The target is the bacterial ribosomal silencing factor RsfS.

Target sequence: MTDPSEELTPYLSVVFGRKPRSVTAIDVRSLTSYTDTLIIVEAGSHRQVTSLAENIVTGLKAKNILSLGTEGIKEGEWALLDYGSPIIHIFETKAKAFYDLEGLWSDAPRLDLSGFETALKSPKDPS

Starting binder: MSKEERIAIRQRLRREMKEDIKEFKKEGYSEEEIIEKLKERYSDYMDDPLIYALMLPLIPKAFG

Computed backbone of the complex, before any changes:
Amino acid sequence: MTDPSEELTPYLSVVFGRKPRSVTAIDVRSLTSYTDTLIIVEAGSHRQVTSLAENIVTGLKAKNILSLGTEGIKEGEWALLDYGSPIIHIFETKAKAFYDLEGLWSDAPRLDLSGFETALKSPKDPS
Amino acid sequence: MSKEERIAIRQRLRREMKEDIKEFKKEGYSEEEIIEKLKERYSDYMDDPLIYALMLPLIPKAFG
Repeated sequence: MTDPSEELTPYLSVVFGRKPRSVTAIDVRSLTSYTDTLIIVEAGSHRQVTSLAENIVTGLKAKNILSLGTEGIKEGEWALLDYGSPIIHIFETKAKAFYDLEGLWSDAPRLDLSGFETALKSPKDPS
Repeated sequence: MSKEERIAIRQRLRREMKEDIKEFKKEGYSEEEIIEKLKERYSDYMDDPLIYALMLPLIPKAFG
């Protein structure tokens, strides 16, 4: 497991800010020629997939980061947000299990996202 | 391959696959038949897992 590059910070910050059910980031350079990083996001319903996708696009646009294309947002089963790298895949829970996209990349390194998870859960001041 | 070339190939493939899917749906093919037709038409790319993963979200969800 490796640390995410600094280029991924705006993407991961926006994604975690929307409170997804789960997030996995995968370095896919050893297995594909067409991108460097996949971010795989899980949401609990089709409506939540649509909302997450729209909010991520808007949040990244506010940072002057524009998508190169999107698919599946309206249907809310499997949304794809293409930023060149990363490519963000947002799944409803049943679709995530059915397509098992993470399994397709089982041999690729996962990135350590604990810094983003911890920052979102950070700190009560327990004084 | 440069980052620009990778992006251009993916965008071209996505656009072409979307057009093909529209045509196959008008012709009455099932989701499974459309998947097999795309694998055949884009066979030069199908050994790359990312291209397969880009294709599937373009296809309407299966009935059943």

Every structure and binding effect here is a computed prediction and may be mistaken.

## Step 1: Position 50

We begin with Leu50→Phe. In our template, the best design so far, this third-helix leucine nestles against target Thr32, Tyr34, Thr35, Ile87 and Trp105. The mutant should bind less avidly than the template. No reliable pose emerges, but a rigid ring may suit this site less well than a smaller, branched chain.

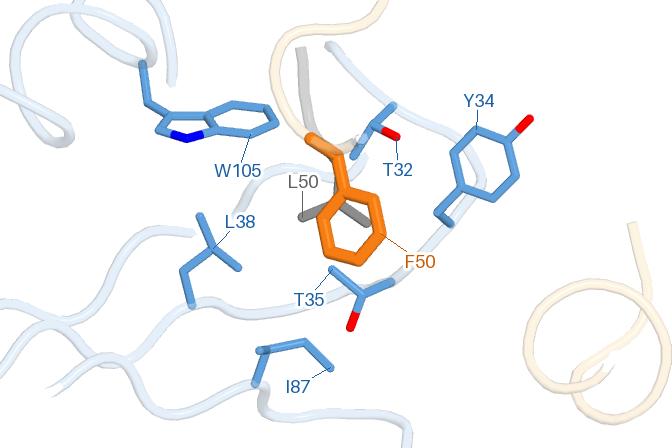
Leu50→Phe near target Tyr34, Ile87 and Trp105, with the old side chain gray, the new one orange and target residues blue. In every panel, a dashed line is a polar contact in that particular model; the discussion ignores those that don't recur across predictions.

## Step 2: Positions 6, 14 and 50

Next come Arg6→Lys, Arg14→Asn and Leu50→His. Both arginines, on the first helix, form salt bridges: Arg6 with target Asp36, Arg14 with target Glu71 and Asp82. As a result of these substitutions, predicted affinity drops sharply. The pose is uncertain, though losing a positive charge and making position 50 more polar could both hurt.

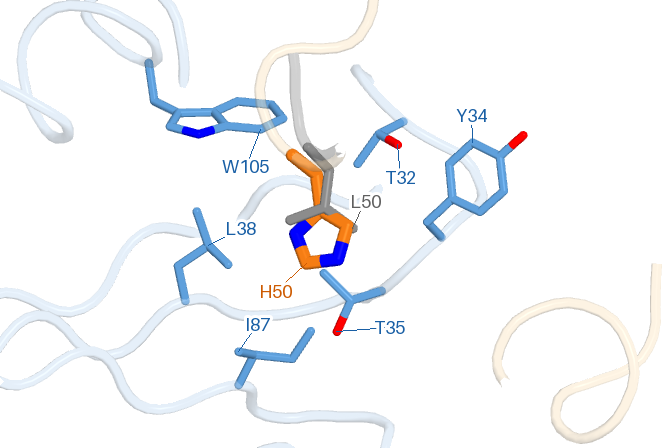
Leu50→His among target Thr32, Tyr34, Ile87 and Trp105.

## Step 3: Position 60

Pro60→Val replaces a third-helix residue that has no lasting contact with the target. So, variant versus template: the variant is predicted to bind far tighter, and it becomes our template. Valine lies against target Glu77, Trp78 and Tyr99, while binder Lys61 gains a salt bridge to target Glu71. Valine probably covers the aromatic patch, and removing proline may also steady the helix.

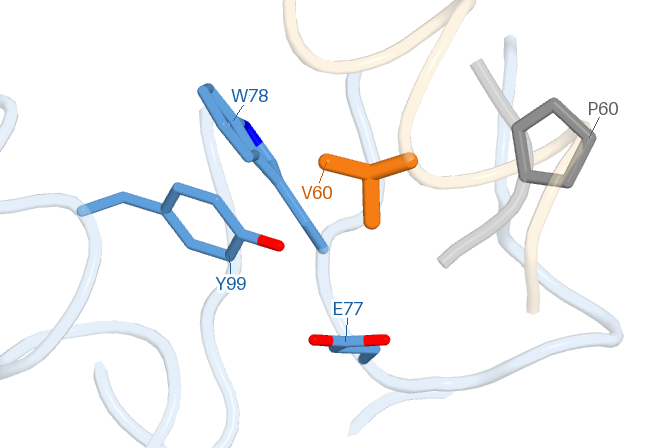
Pro60→Val beside target Glu77, Trp78 and Tyr99.

## Step 4: Positions 6, 10 and 31

Now take Arg6→Thr, Arg10→Val and Glu31→Val. Arg6 pairs with target Asp36. Arg10 pairs with target Asp82 and hydrogen-bonds to the backbone of target Tyr34 and Gly84, while binder Glu31 only grazes target Tyr99. This mutant should bind much less avidly than the template. We get no trustworthy pose, but short, neutral side chains presumably cannot replace the arginines' reach and charge.

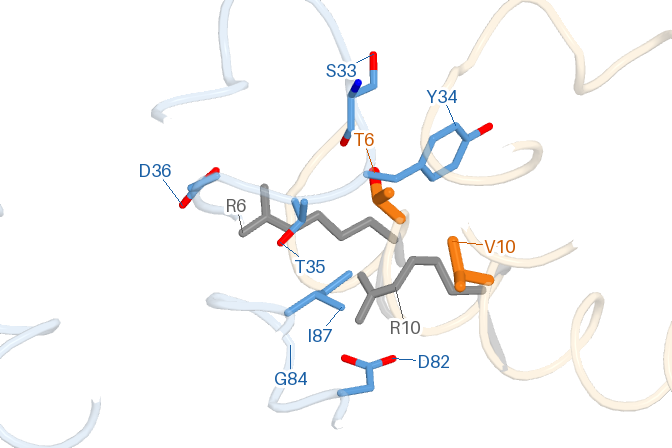
Arg10→Val and Arg6→Thr, overlaid on the earlier design's pose, near target Tyr34, Asp36 and Asp82.

## Step 5: Positions 45, 48 and 60

Here we have Tyr45→Phe, Asp48→Asn and Val60→Pro. Tyr45 brushes target Tyr34, the loop residue Asp48 hydrogen-bonds to target Thr32 and the Ser33 backbone, and Val60 covers the aromatic patch. With these substitutions, computed affinity falls steeply, and the pose is unresolved. Undoing step 3 could explain the fall, so we cannot judge the other two separately.

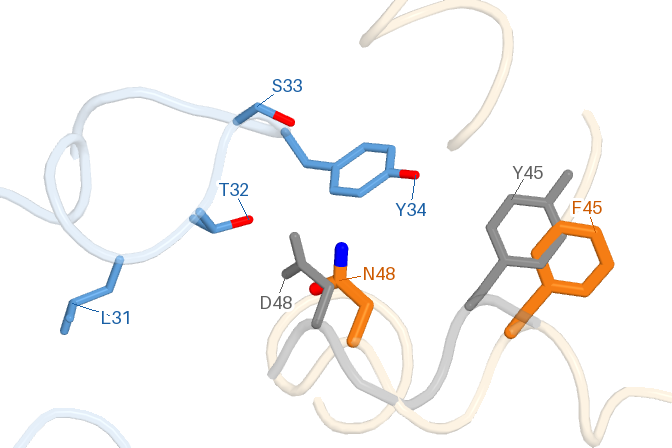
Asp48→Asn and Tyr45→Phe near target Thr32, Ser33 and Tyr34.

## Step 6: Positions 18 and 50

Consider Lys18→Glu with Leu50→Phe. Lys18, on the first helix, forms a salt bridge with target Glu71, and Leu50 sits by target Ile87 and Trp105. Set against the template, the variant is predicted to bind far more weakly. Phenylalanine keeps leucine's partners, but Glu18 brings a negative charge close to target Glu71. That repulsion probably adds to the cost of phenylalanine seen in step 1.

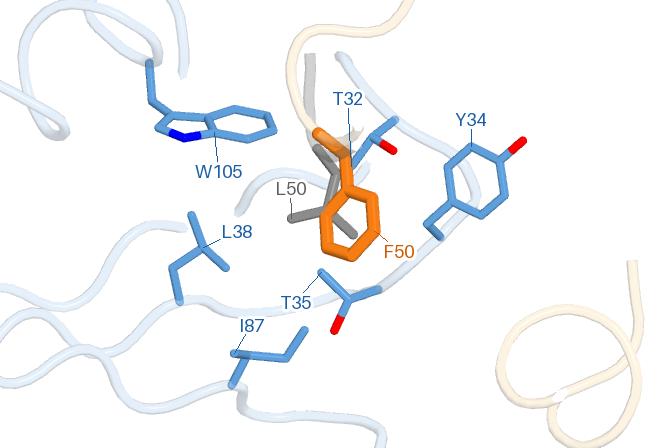
Leu50→Phe among target Tyr34, Thr35, Ile87 and Trp105.

## Step 7: Positions 31 and 57

We turn to Glu31→Lys and Pro57→Val. Glu31, on the second helix, skims target Tyr99, and Pro57, on the third, rests on target Trp78. The mutant should bind more avidly than the template, and we carry both substitutions forward. Lys31 makes no steady contact, whereas Val57 reaches both Trp78 and Leu80 of the target. Wider hydrophobic coverage is a plausible reason, though neither substitution is tested alone.

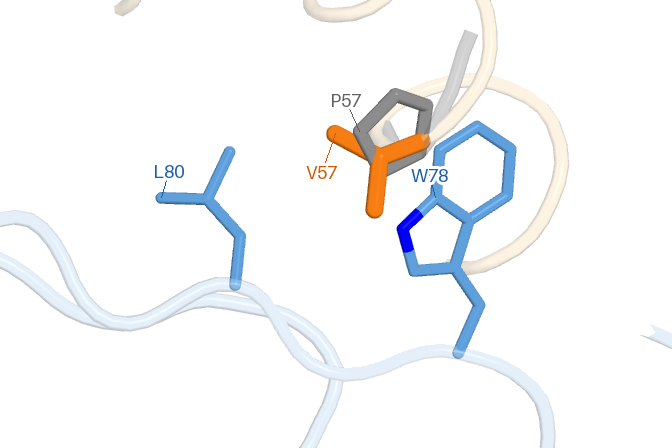
Pro57→Val beside target Trp78 and Leu80.

## Step 8: Positions 1 and 57

The next pair is Met1→Tyr and Val57→Tyr. Met1 touches target Tyr34, and Val57 touches target Trp78 and Leu80. As a result of the pair, predicted affinity decreases greatly. Tyr1 keeps its partner, and Tyr57 even adds hydrogen bonds to the backbone of target Glu71 and Trp78. But binder Lys18, Leu56 and Leu58 all lose packing, suggesting that the bulky ring pushes its neighbors off the target.

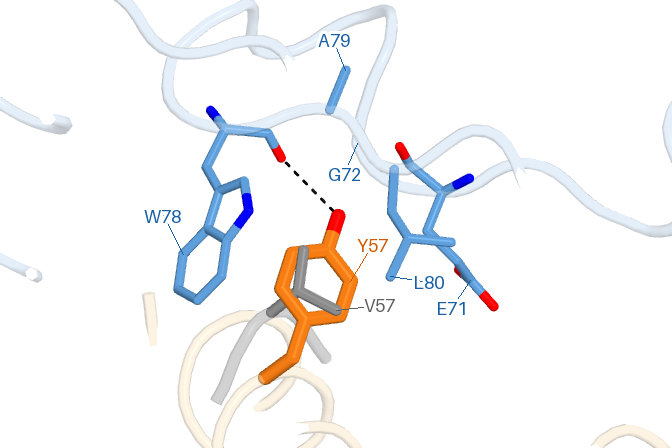
Val57→Tyr near target Glu71, Trp78 and Leu80.

## Step 9: Positions 11, 18 and 48

Now come Gln11→Leu, Lys18→Tyr and Asp48→Leu. Gln11 hydrogen-bonds to the backbone of target Leu68, Lys18 pairs with target Glu71, and Asp48 bonds to target Thr32 and Ser33. So, variant versus template: the variant is expected to bind far more weakly. There is no dependable pose, but the leucine side chains cannot hydrogen-bond and tyrosine lacks the charge, so three polar links are probably lost.

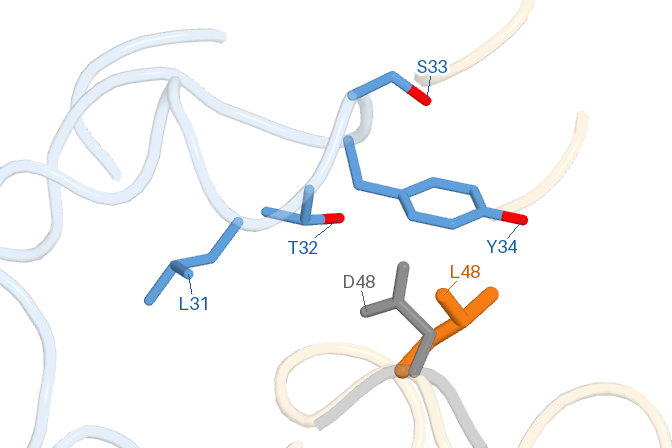
Asp48→Leu near target Thr32, Ser33 and Tyr34.

## Step 10: Position 51

Ile51→Leu changes a third-helix residue that leans on target Tyr34. This mutant should bind about as well as the template, which we keep. Leucine touches the same ring, although binder Asp48 loses its bond to the target's Ser33 backbone. Either hydrophobic shape apparently serves here.

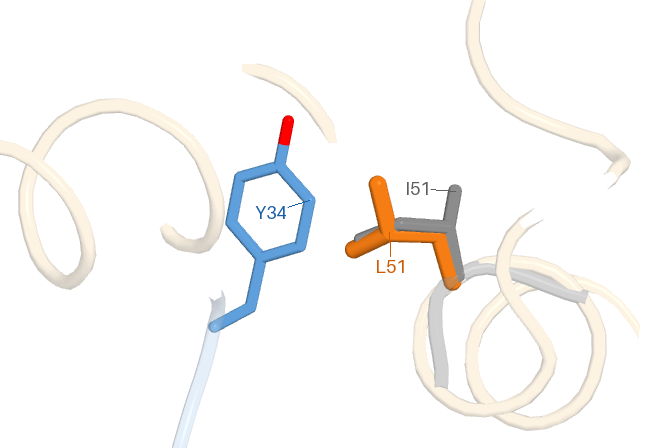
Ile51→Leu beside target Tyr34.

## Step 11: Positions 48 and 50

Take Asp48→Leu with Leu50→Tyr. Both original residues grip the target loop around Thr32 and Tyr34. With this pair, modelled affinity plunges. Leu48 merely grazes target Tyr34, Tyr50 retains only target Ile87, and binder Ile9 and Arg10 also let go of Tyr34. Lost hydrogen bonds and added bulk together seem to dislodge the binder from this loop.

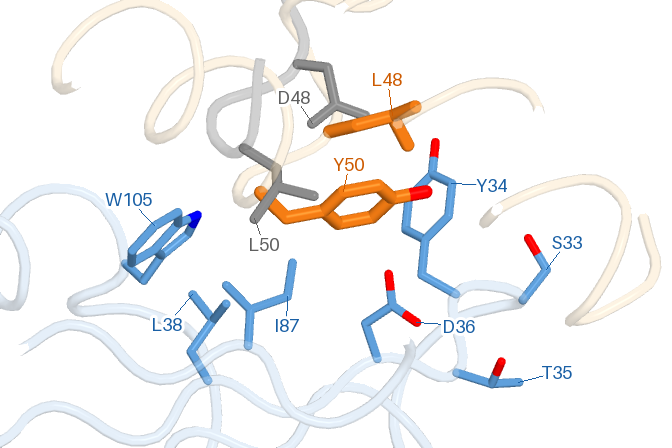
Leu50→Tyr and Asp48→Leu near target Ser33, Tyr34 and Ile87.

## Step 12: Positions 6, 50 and 64

Here the substitutions are Arg6→Lys, Leu50→Glu and Gly64→Pro. Arg6 pairs with target Asp36, Leu50 joins the target's Tyr34 loop to Ile87 and Trp105, and the terminal Gly64 brushes target Glu77. Compared with the template, the variant is predicted to bind more weakly. Lys6 misses the salt bridge, and Pro64 only skims target Glu75. Glu50 gains a hydrogen bond to target His89 but leaves the loop, probably a poor trade for a charge in nonpolar surroundings.

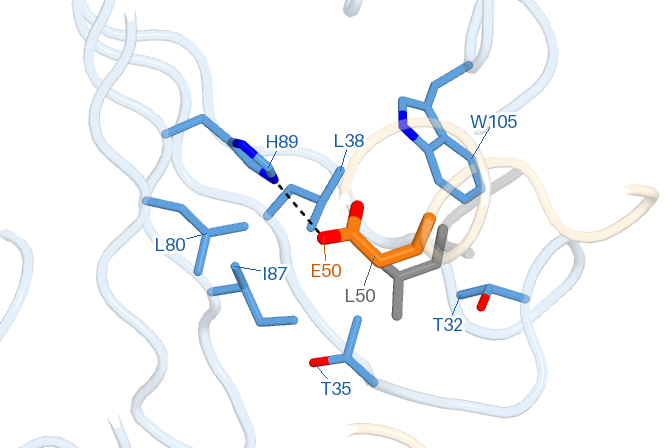
Leu50→Glu near target Ile87, His89 and Trp105.

## Step 13: Positions 6 and 18

Arg6→Ile and Lys18→Glu replace the partners of target Asp36 and Glu71, respectively. The mutant should bind far less avidly than the template. Ile6 still touches target Tyr34, but both salt bridges vanish and Glu18 again faces a like charge. This acidic surface seems to need positive partners.

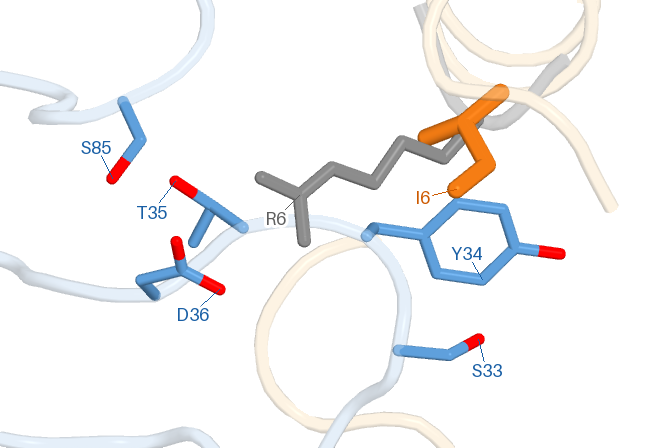
Arg6→Ile near target Tyr34, Thr35 and Asp36.

## Step 14: Positions 58 and 60

We move to Leu58→Met and Val60→Leu. Leu58 rests against target Glu71, and Val60 against target Glu77, Trp78 and Tyr99. As a result of these substitutions, predicted affinity decreases sharply. Met58 keeps its contact, but Leu60 loses target Glu77, and binder Lys18 loses its salt bridge. The longer side chains may shift how the helices sit, though these contacts do not fully explain so large a drop.

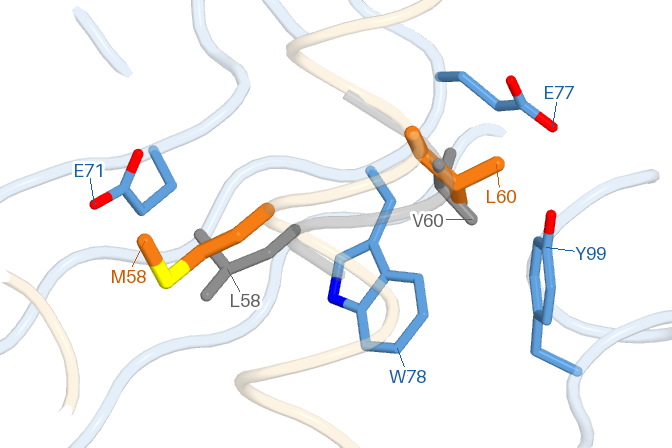
Val60→Leu and Leu58→Met near target Glu71, Glu77, Trp78 and Tyr99.

## Step 15: Positions 7, 61 and 64

Now we have Ile7→Asn, Lys61→Ala and Gly64→Ser. Ile7 touches target Leu68 and Gly84, Lys61 pairs with target Glu71, and Gly64 just reaches target Glu77. So, variant versus template: the variant is predicted to bind tighter, and all three carry forward. Asn7 keeps target Leu68, Ala61 gives up the salt bridge, and Ser64 meets target Glu75 and hydrogen-bonds to Glu77. That new bond may help, and Lys61 may be dispensable because binder Arg14 and Lys18 already engage target Glu71.

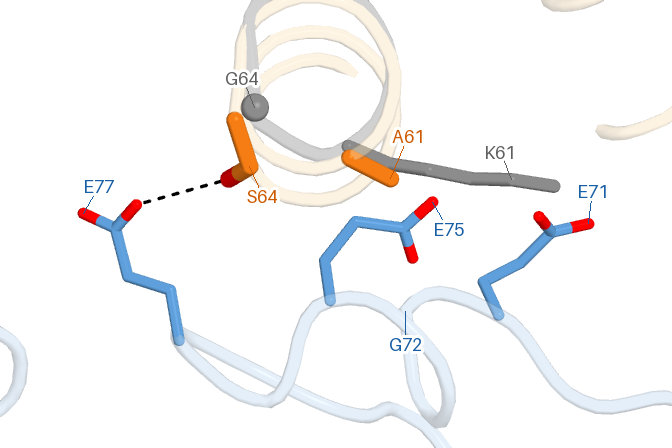
Lys61→Ala and Gly64→Ser near target Glu71, Glu75 and Glu77.

## Step 16: Positions 57, 60 and 61

Val57→Pro, Val60→Pro and Ala61→Lys restore three starting residues. The valines flank target Trp78, while Ala61 lightly touches target Gly72 and Glu75. This mutant should bind less avidly than the template. Pro57 loses target Leu80, Pro60 makes no lasting contact, and Ser64 loses its hydrogen bond. Lys61 reaches target His46 and Glu77, which apparently cannot make up for the thinner hydrophobic packing.

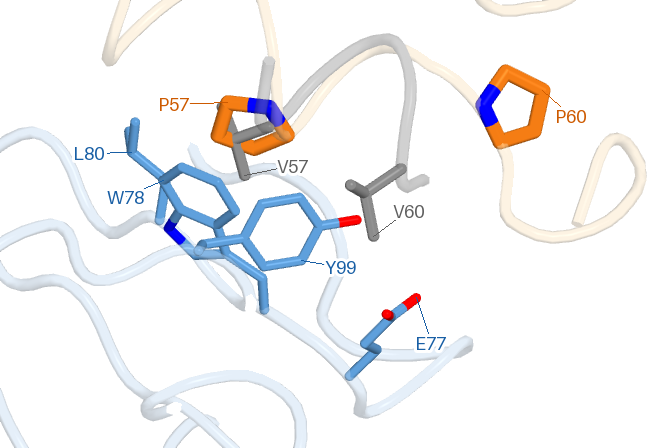
Val57→Pro and Val60→Pro near target Trp78, Leu80 and Tyr99.

## What RsfS asks of a binder

The best design comes from step 15 and carries Ile7→Asn, Glu31→Lys, Pro57→Val, Pro60→Val, Lys61→Ala and Gly64→Ser. It is predicted to bind far better than the start, with a confidently modelled interface.

Final binder: MSKEERNAIRQRLRREMKEDIKEFKKEGYSKEEIIEKLKERYSDYMDDPLIYALMLVLIVAAFS

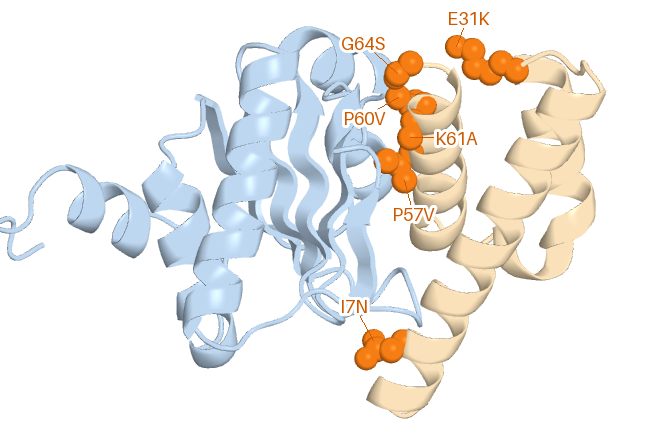
The final complex, with the target pale blue, the binder pale orange and side chains that differ from the start as orange spheres.

On the binder's first helix, the predictions favor long, positive side chains: Arg6 for target Asp36, Arg10 for target Asp82, and Arg14 and Lys18 for target Glu71. They favor hydrogen bonds from binder Asp48 to target Thr32 and Ser33, and perhaps from Ser64 to target Glu77. Most of these preferences rest on combined substitutions.

On the third helix, they favor modest hydrophobic side chains: Leu50 between target Tyr34, Ile87 and Trp105, isoleucine or leucine at 51, and valines at 57 and 60 around target Trp78. Val60 has the clearest support. They argue against rings or a negative charge at binder position 50, prolines at 57 and 60, extra bulk near target Trp78, and an acidic side chain facing target Glu71.